# A minibinder across the sheet of a DUF4440 protein

The binder covered one face of a β-sheet in a DUF4440 domain-containing protein from a Verrucomicrobiota bacterium. This surface has an aromatic and aliphatic centre, a charged rim, and an exposed strand edge beside a helix. All structures and effects described here were computed, and none was confirmed by experiment.

Target sequence: MKRFLFGTIILFLTTSPAFSQTKSPSAIPEAASERFVEAKRAIDRGNAQWIEAWEKGNPEMLTAIFADDGVILSRGGRLIKGHQQILEREKEAMQSVTRPIKVSVITVNVWLDGDTAYETGKYKYEQTEKDKPAAEEGRYVTIWKRQDDGSWKLSMDMAVP

Starting binder, 63 residues: MDDLTPEELFEKFLEEIEKKEEGEEPGLTEEELKRIAKLSDDEFVEYIFRYAKKKGLEYYNFE

Backbone model:
């Protein structure tokens, strides 16, 4: 009813510049269930953290998005499992790019199944190597799982060629 | 026989990730994982849509 009046919502922290061309990242349909809203907001925060981690070159920040038993399915079909392996992979990946790097992650579809959410989306990594722009883009599939404390963690990440 | 279709393999992978975490044993072989990793953009999106439709999952598009 009137909790809106307290206005103690951190949402206003996400819209820094009024002149931003970007539409609000939390345009969630009014009909969405509470659990869906919870999952979608967690996905948005996790994807924002993914972008920040890459732009800062911080593999620990990236790894923290994953559940303890989270996995990455690599292009070669190898399953990279758990924080230790994921951190090592992300360290190597971040060492292989030239900074600054610009990253975009755009959610396209989200499905909810209880404590599991499926996301598909589009990614783009842009960097400049020796005065030439270089970009990699593609689509991804992720699975997010709700933890005991109500947070959501990335359980599976797969980039597709 | 022991060859699942690419869609069946992808569903098996989704189910293993959804239902189990620690101590998981790979219900999929390295060869099966390689087949999943080669799916195209259109294929994995289509397969997720079919999987989610069969389960009646709540869904929204944000594009």
């Amino acid at each position: 009813m009137k909790r809106f009046l307290f206005g103690t919502i951190i949402l206003f922290l996400t819209t820094s510049p009024a002149f931003s061309q970007t539409k609000s990242p939390s345009a969630i349909p009014e009909a969405a269930s509470e659990r869906f809203v919870e999952a979608k907001r967690a996905i948005d925060r996790g994807n924002a953290q993914w972008i920040e981690a890459w732009e800062k070159g911080n593999p620990e920040m990236l790894t923290a998005i994953f559940a303890d038993d989270g996995v990455i399915l690599s292009r070669g079909g190898r399953l990279i499992k758990g924080h230790q392996q994921i951190l090592e992979r992300e360290k190597e990946a971040m060492q292989s790019v030239t900074r600054p790097i610009k990253v975009s992650v755009i959610t396209v579809n989200v499905w909810l199944d209880g404590d599991t959410a499926y996301e598909t989306g589009k990614y783009k990594y842009e960097q400049t190597e020796k005065d030439k722009p270089a970009a990699e883009e593609g689509r991804y599939v992720t699975i997010w799982k709700r933890q005991d404390d109500g947070s959501w963690k990335l359980s599976m990440d797969m980039a597709v060629p | 026989m022991d060859d699942l279709t690419p869609e069946e393999l992808f569903e098996k992978f989704l189910e293993e990730i959804e239902k189990k975490e620690e101590g998981e044993e790979p219900g999929l072989t390295e060869e099966e994982l390689k087949r999943i990793a080669k799916l195209s953009d259109d294929e994995f999106v289509e397969y997720i849509f079919r999987y989610a439709k069969k389960k009646g999952l709540e869904y929204y598009n944000f594009e």

The binder's three helices lay over target L73, W111, Y118, V141, I143, M156 and M158, while its tail formed a short strand and paired with the backbone of target V108, V110 and L112. Each mutant was made from, and compared with, the best design up to that point, called the parent sequence.

## The tail and the neighbouring helices

The first mutant combined D42Q, K55E and E58R. Binder D42 had grazed target R139, K55 had formed a salt bridge with target D113, and E58 had hydrogen-bonded to target S33 and L112. Predicted binding was greatly reduced, and the binder could not be placed reliably. Repulsion from target D113 and loss of the S33 bonds were both plausible causes.

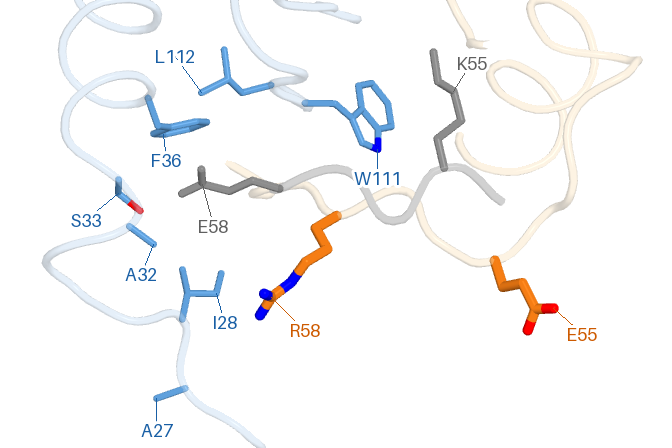
Binder E58R and K55E near target S33, F36, W111 and L112, with old side chains in gray, new ones in orange and the target in blue. Only one of the repeated predictions is pictured each time, with dashes for its possible hydrogen bonds; the text counts only contacts that most of the models share.

K20Y and I36Y replaced a loop lysine that skimmed target D69 and K145 and a second-helix isoleucine resting on target L73. This mutant underperformed badly in silico. Y20 reached target V71 and L79, and Y36 met target V141 and V160, but the first helix lost its backbone hydrogen bonds to target K145. Accommodating the rings may have unseated that helix.

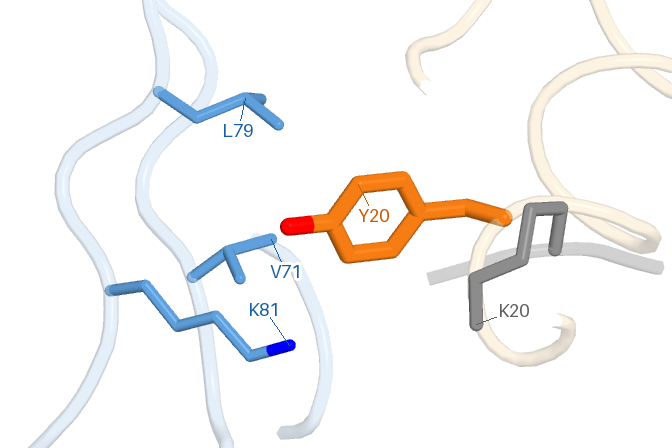
Binder K20Y with target V71, L79 and K81, the old binder superposed on the new pose.

Next came D41A, A52M and Y59H. D41 had leaned on target R139, A52 and Y59 had touched target W111, and Y59 had hydrogen-bonded to target N109. Predicted binding improved, and all three edits entered the parent sequence. M52 spanned target W111 and Y118, H59 kept the tyrosine's partners, and A41 made only glancing contacts. A flexible methionine fits well against aromatic rings, which may explain the gain, although no edit was tested alone.

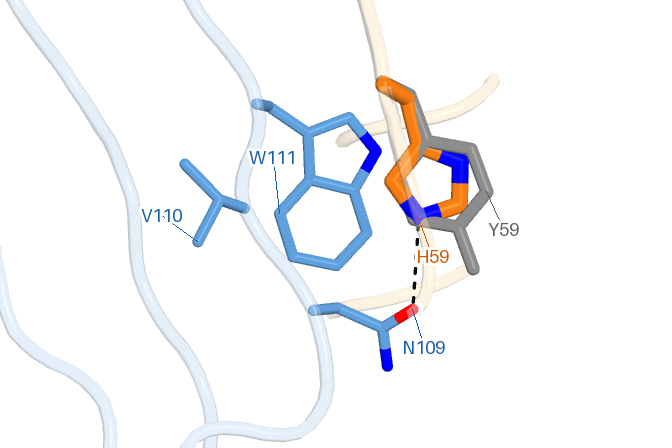
Binder Y59H beside target N109, V110 and W111.

K34A and L57G were paired with the reversion H59Y. K34 had brushed target G76 and G77, L57 had covered target W111, L112, D113 and Y118, and H59 had contacted target N109 and W111. The set was predicted to destabilize the complex. Y59 retained those partners and A34 stayed peripheral, whereas G57 only grazed target L112, making the missing leucine a likely contributor.

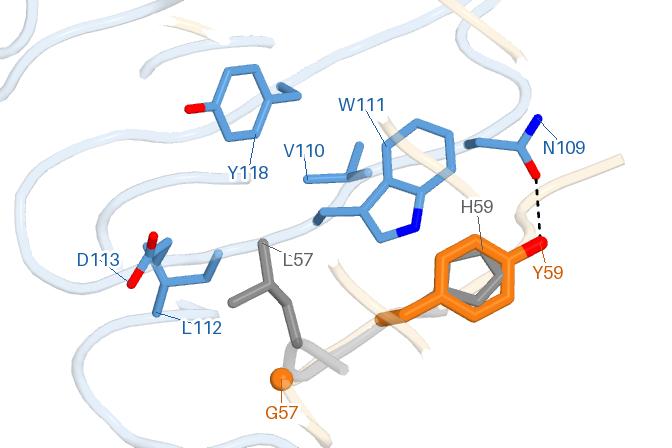
Binder H59Y and L57G with target N109, W111, L112, D113 and Y118.

E24F and K55A changed a loop glutamate with no lasting partner and a lysine that now lay against target Y118. Predicted binding fell sharply. Neither new residue engaged the target, and the binder moved, losing first-helix contacts with target L79, I143 and M156. The lysine's long stem may have helped seat the helices, though the new phenylalanine could also have disturbed its loop.

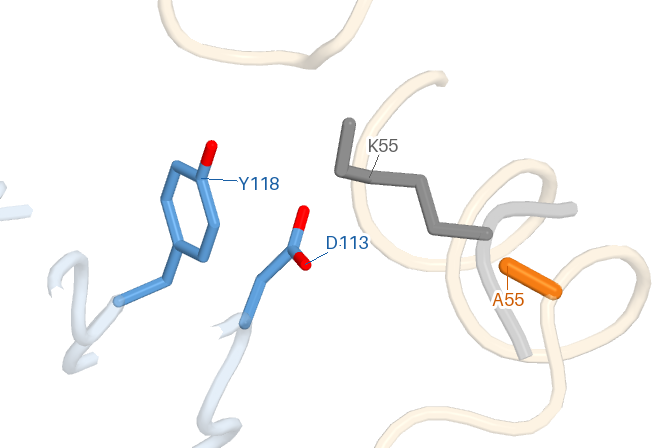
Binder K55A near target D113 and Y118.

## The charged rim and the aromatic patch

Another mutant carried E18Q, E25Q and L39W. E18 had hydrogen-bonded to target Y118, E25 had paired with target K81, and L39 had skimmed target V160. It underperformed by a wide margin in silico. Q18 kept the hydrogen bond, but Q25 lost the salt bridge and W39 found no partner, so the cost probably arose at those two loop positions.

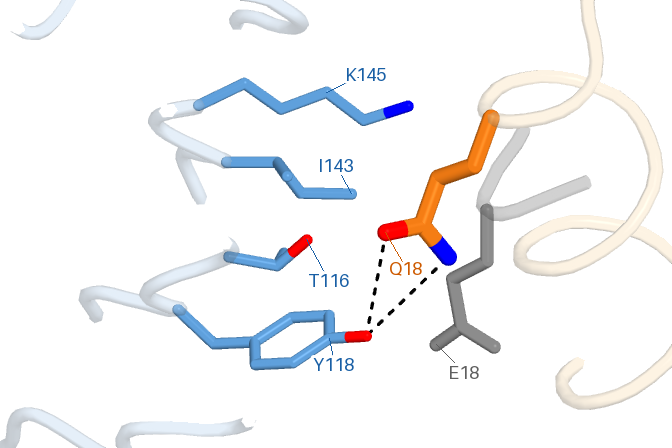
Binder E18Q among target T116, Y118, I143 and K145.

E18K reversed the charge beside target Y118, while F44A removed a ring that had contacted target R139, Y140, V141, M158 and V160. The mutant outperformed the parent sequence in silico, and both edits were carried forward. K18 formed a salt bridge with target D113, touched T116 and bonded through its backbone to target K145, while A44 merely grazed target V141. A better charge match was a plausible reason, but removing the bulky ring may also have let the helices settle.

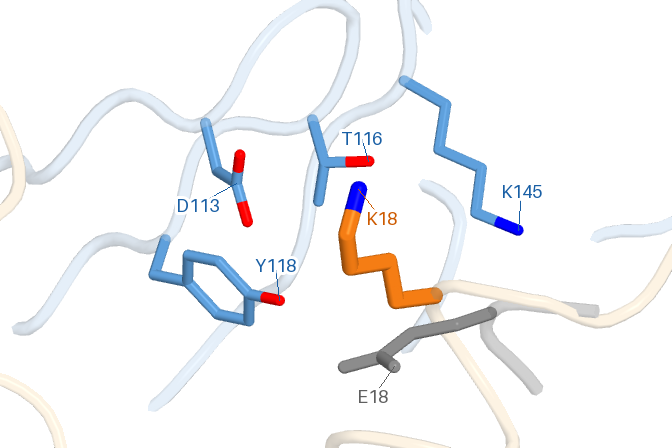
Binder E18K with target D113, T116, Y118 and K145.

L57Y and E63Y altered both ends of the tail, where L57 had touched target L112 and D113, and E63 had lain on target V108 and paired with K122. Predicted binding was essentially unchanged, so the parent sequence stayed. Y57 additionally reached target Y118, while Y63 hydrogen-bonded to target K122 and touched I106. Extra packing may have offset the lost salt bridge.

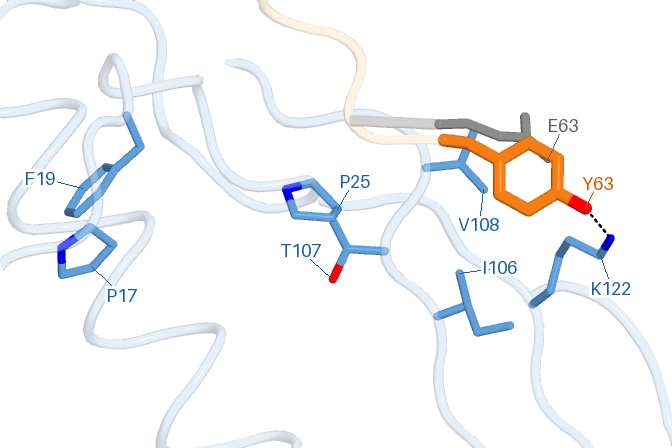
Binder E63Y beside target I106, V108 and K122.

K18E, K34A and M52A removed the lysine paired with target D113, a lysine skimming target G76 and G77, and the methionine across target W111 and Y118. Predicted binding was reduced. E18 regained its bond to target Y118 but again put negative charge near D113, A52 reached only target W111, and A34 changed little. This fitted a role for either reverted position without separating them.

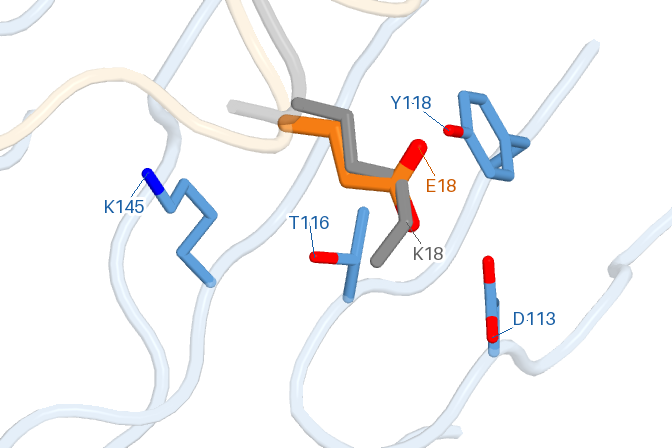
Binder K18E near target D113, T116, Y118 and K145.

I36Y and M52F placed rings where isoleucine had met target L73 and methionine had met target W111 and Y118. They were predicted to destabilize the complex severely. F52 kept both aromatic partners, but Y36 hardly reached target L73, and the first helix lost backbone bonds to target K145. Both mutants containing I36Y lost such bonds, casting suspicion on that tyrosine without clearing F52.

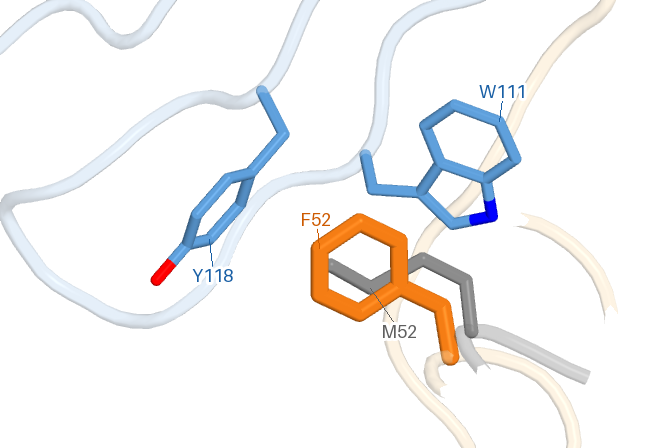
Binder M52F against target W111 and Y118.

## The strand edge and its surroundings

S40M and H59F replaced a serine lightly touching target V160 and P161 and the histidine hydrogen-bonded to target N109. A large drop in predicted binding followed. M40 had no consistent partner, F59 touched target N109 and W111 without the hydrogen bond, and the binder was repositioned. Phenylalanine lacks the polar group that histidine and tyrosine offer, which may have helped align the strand.

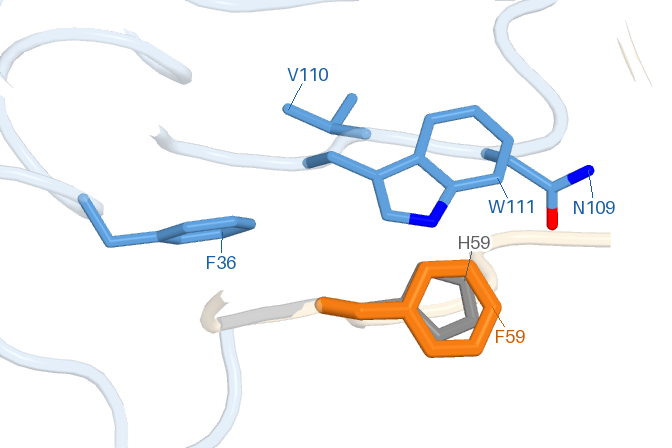
Binder H59F with target F36, N109, V110 and W111.

K18Y, D42G and E63M each removed a salt bridge, to target D113, R139 and K122 respectively. The mutant roughly matched the parent sequence in silico and was not retained. Y18 hydrogen-bonded to target D113, M63 lay along target V108 and K122, and G42 lost contact. These charge pairs therefore seemed replaceable, at least with other contacts to compensate.

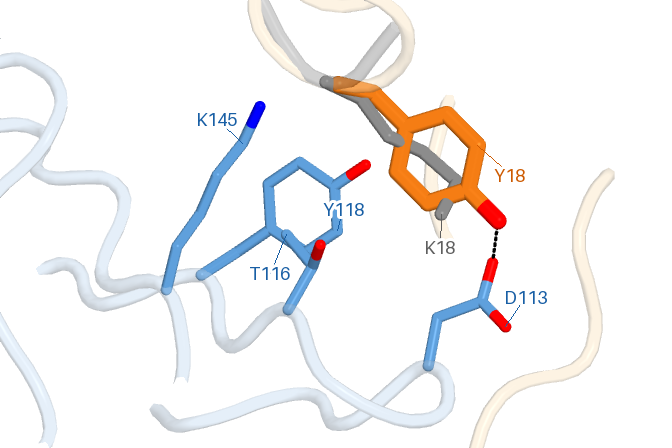
Binder K18Y beside target D113, T116, Y118 and K145.

A44S, E58L and H59D changed an alanine grazing target V141 and the side chains hydrogen-bonded to target S33 and N109. Predicted binding was greatly reduced, with no dependable arrangement of the complex. Leucine cannot reproduce the glutamate's side-chain bonds, and aspartate offers little surface to target W111, so either could have loosened the tail.

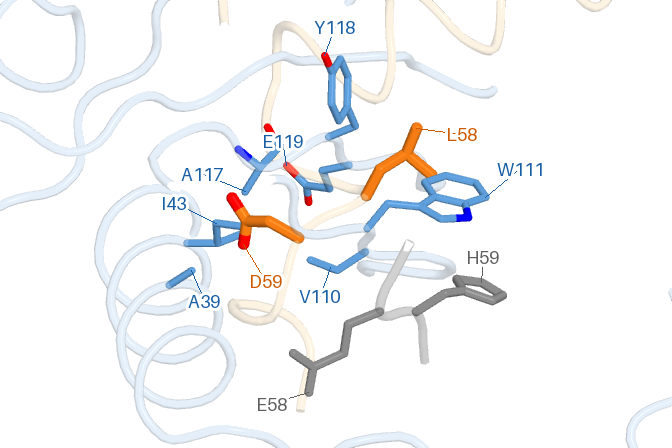
Binder E58L and H59D superposed on the earlier design's pose, with target V110, W111 and Y118.

## The hydrophobic face under the helices

I17T, D42E and M52A altered residues contacting target I143 and M156, target R139, and target W111 and Y118, respectively. This combination underperformed in silico. T17 lost target M156, E42 no longer formed the salt bridge, and A52 lost target Y118. Since an earlier mutant had tolerated losing that bridge, thinner hydrophobic coverage was the likelier cause.

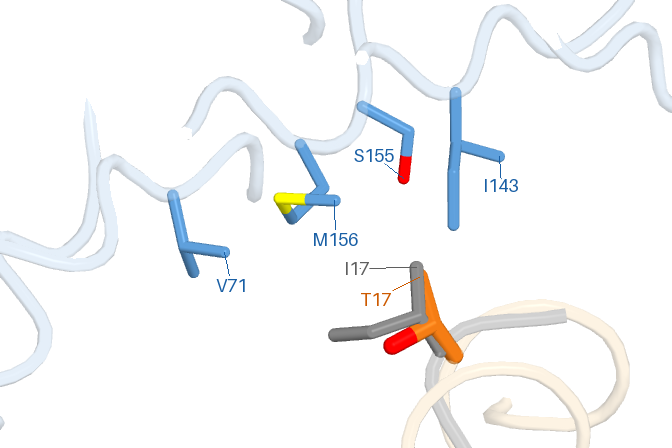
Binder I17T near target V71, I143, S155 and M156.

I17T was then combined with A37V, changing the isoleucine over target I143 and M156 and an alanine against target L73. Here predicted binding dropped steeply. The binder moved, taking T17 to target L79 and V37 to target G77, and K18 lost its salt bridge. A β-branched valine may have fitted poorly in the second helix, compounding the smaller, more polar residue at 17.

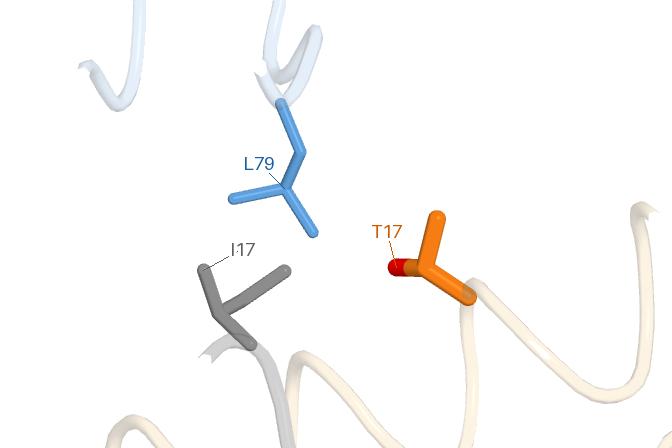
Binder I17T and target L79, with the old binder overlaid on the new pose.

L14I and K18Y replaced a leucine skimming target Y118 and I143 and the lysine paired with target D113. There was no appreciable change in predicted binding, and neither edit was kept. I14 sat more fully against both partners, and Y18 again hydrogen-bonded to target D113, suggesting that a neutral donor could stand in for the charge.

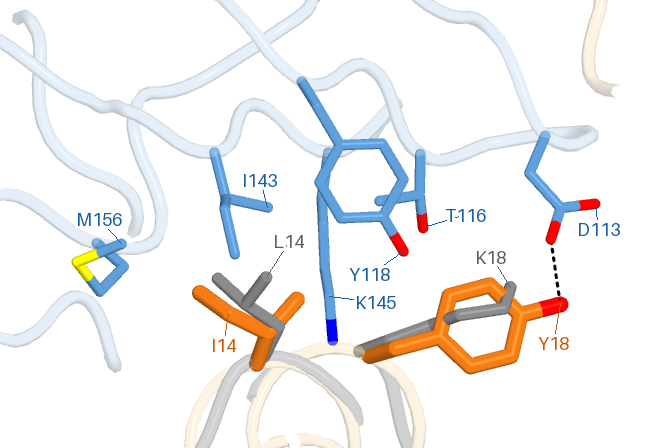
Binder K18Y and L14I with target D113, T116, Y118 and I143.

I17F, A37L and L57M changed residues that had touched target I143 and M156, target L73, and target L112 and D113, respectively. Together they were predicted to destabilize the complex strongly. F17 added target Y118 and M57 reached target W111 and Y118, but the binder was displaced, L37 lost contact and K18 lost its salt bridge. Larger side chains at 17 or 37 may have wedged the helices out of position.

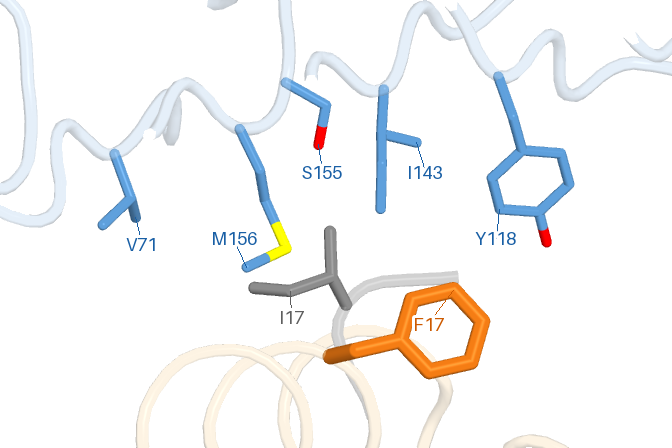
Binder I17F among target V71, Y118, I143 and M156.

## The first helix and the paired strand

F10S and H59Q removed a ring lying on target M158 and the histidine beside target N109 and W111. The mutant fell far short of the parent sequence in silico. Q59 preserved the hydrogen bond, but S10 made no lasting contact, and in the rearranged complex binder F13 left target L73, M156 and M158. Loss of a hydrophobic anchor at 10 seemed the simplest explanation, though Q59 may have contributed.

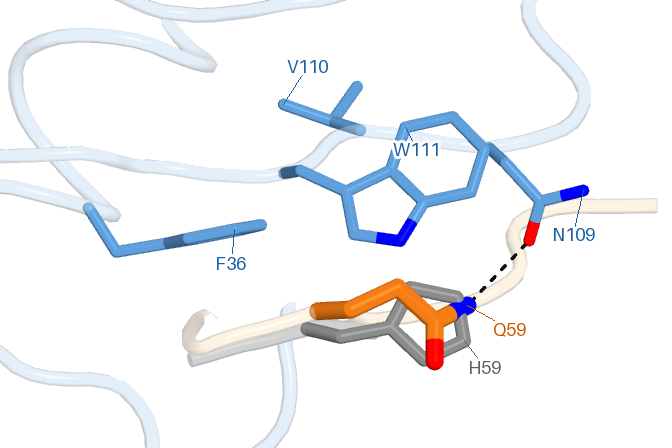
Binder H59Q beside target F36, N109, V110 and W111.

D42H, E58F and F62Y replaced the aspartate paired with target R139, the glutamate bonded to target S33, and a phenylalanine nestled among target I28, F36, K40 and V110. Predicted binding was much reduced, and no trustworthy placement emerged. Every mutant that replaced E58 ended this way, pointing to its polar contacts, although each carried other edits. The effect of the added hydroxyl at 62 remained unresolved.

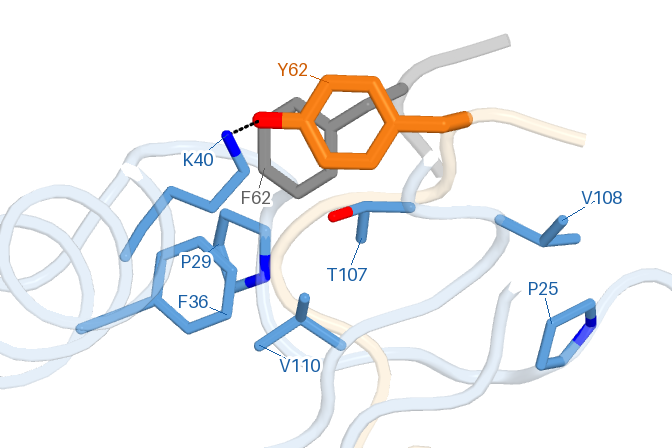
Binder F62Y with target P29, F36, K40, V108 and V110.

## The whole interface

The best design carried E18K, D41A, F44A, A52M and Y59H. It far outperformed the starting binder in silico, and its interface was predicted with confidence.

Final sequence: MDDLTPEELFEKFLEEIKKKEEGEEPGLTEEELKRIAKLSADEAVEYIFRYMKKKGLEHYNFE

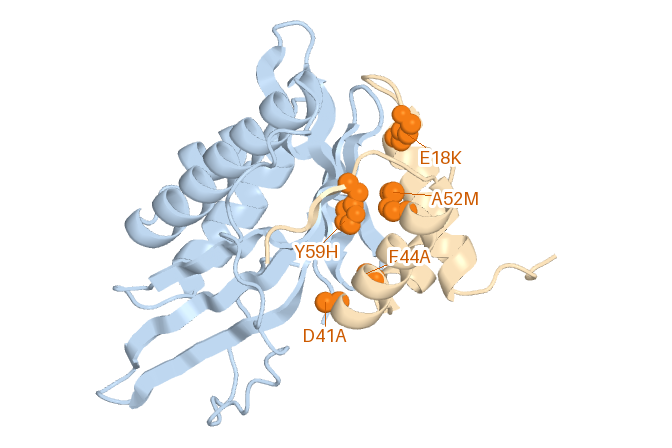
The whole final complex, with the target in pale blue, the binder in pale orange and side chains that differ from the start as orange spheres.

The predictions favored a binder that covered the sheet with closely fitted hydrophobic side chains: F10, F13 and I17 over target L73, I143, M156 and M158, isoleucine at 36 and alanine at 37 against target L73, and methionine at 52 across target W111 and Y118. Alanine sufficed at 41 and 44. At 18, they favored a partner for target D113, either lysine or tyrosine.

Along the strand edge, they favored backbone pairing supported by a sizeable residue at 57, glutamate at 58 for target S33, and a hydrogen-bonding ring such as histidine at 59 for target N109 and W111. Binder Y60 and F62 supplied aromatic contact with target F36, while the salt bridges at 42 and 63 appeared negotiable.

Because edits always came in groups, the cautions remain inferences. The predictions argued against replacing E58, shrinking 10, 17, 52, 55 or 57, enlarging 36 or 37, and placing an acidic side chain beside target D113.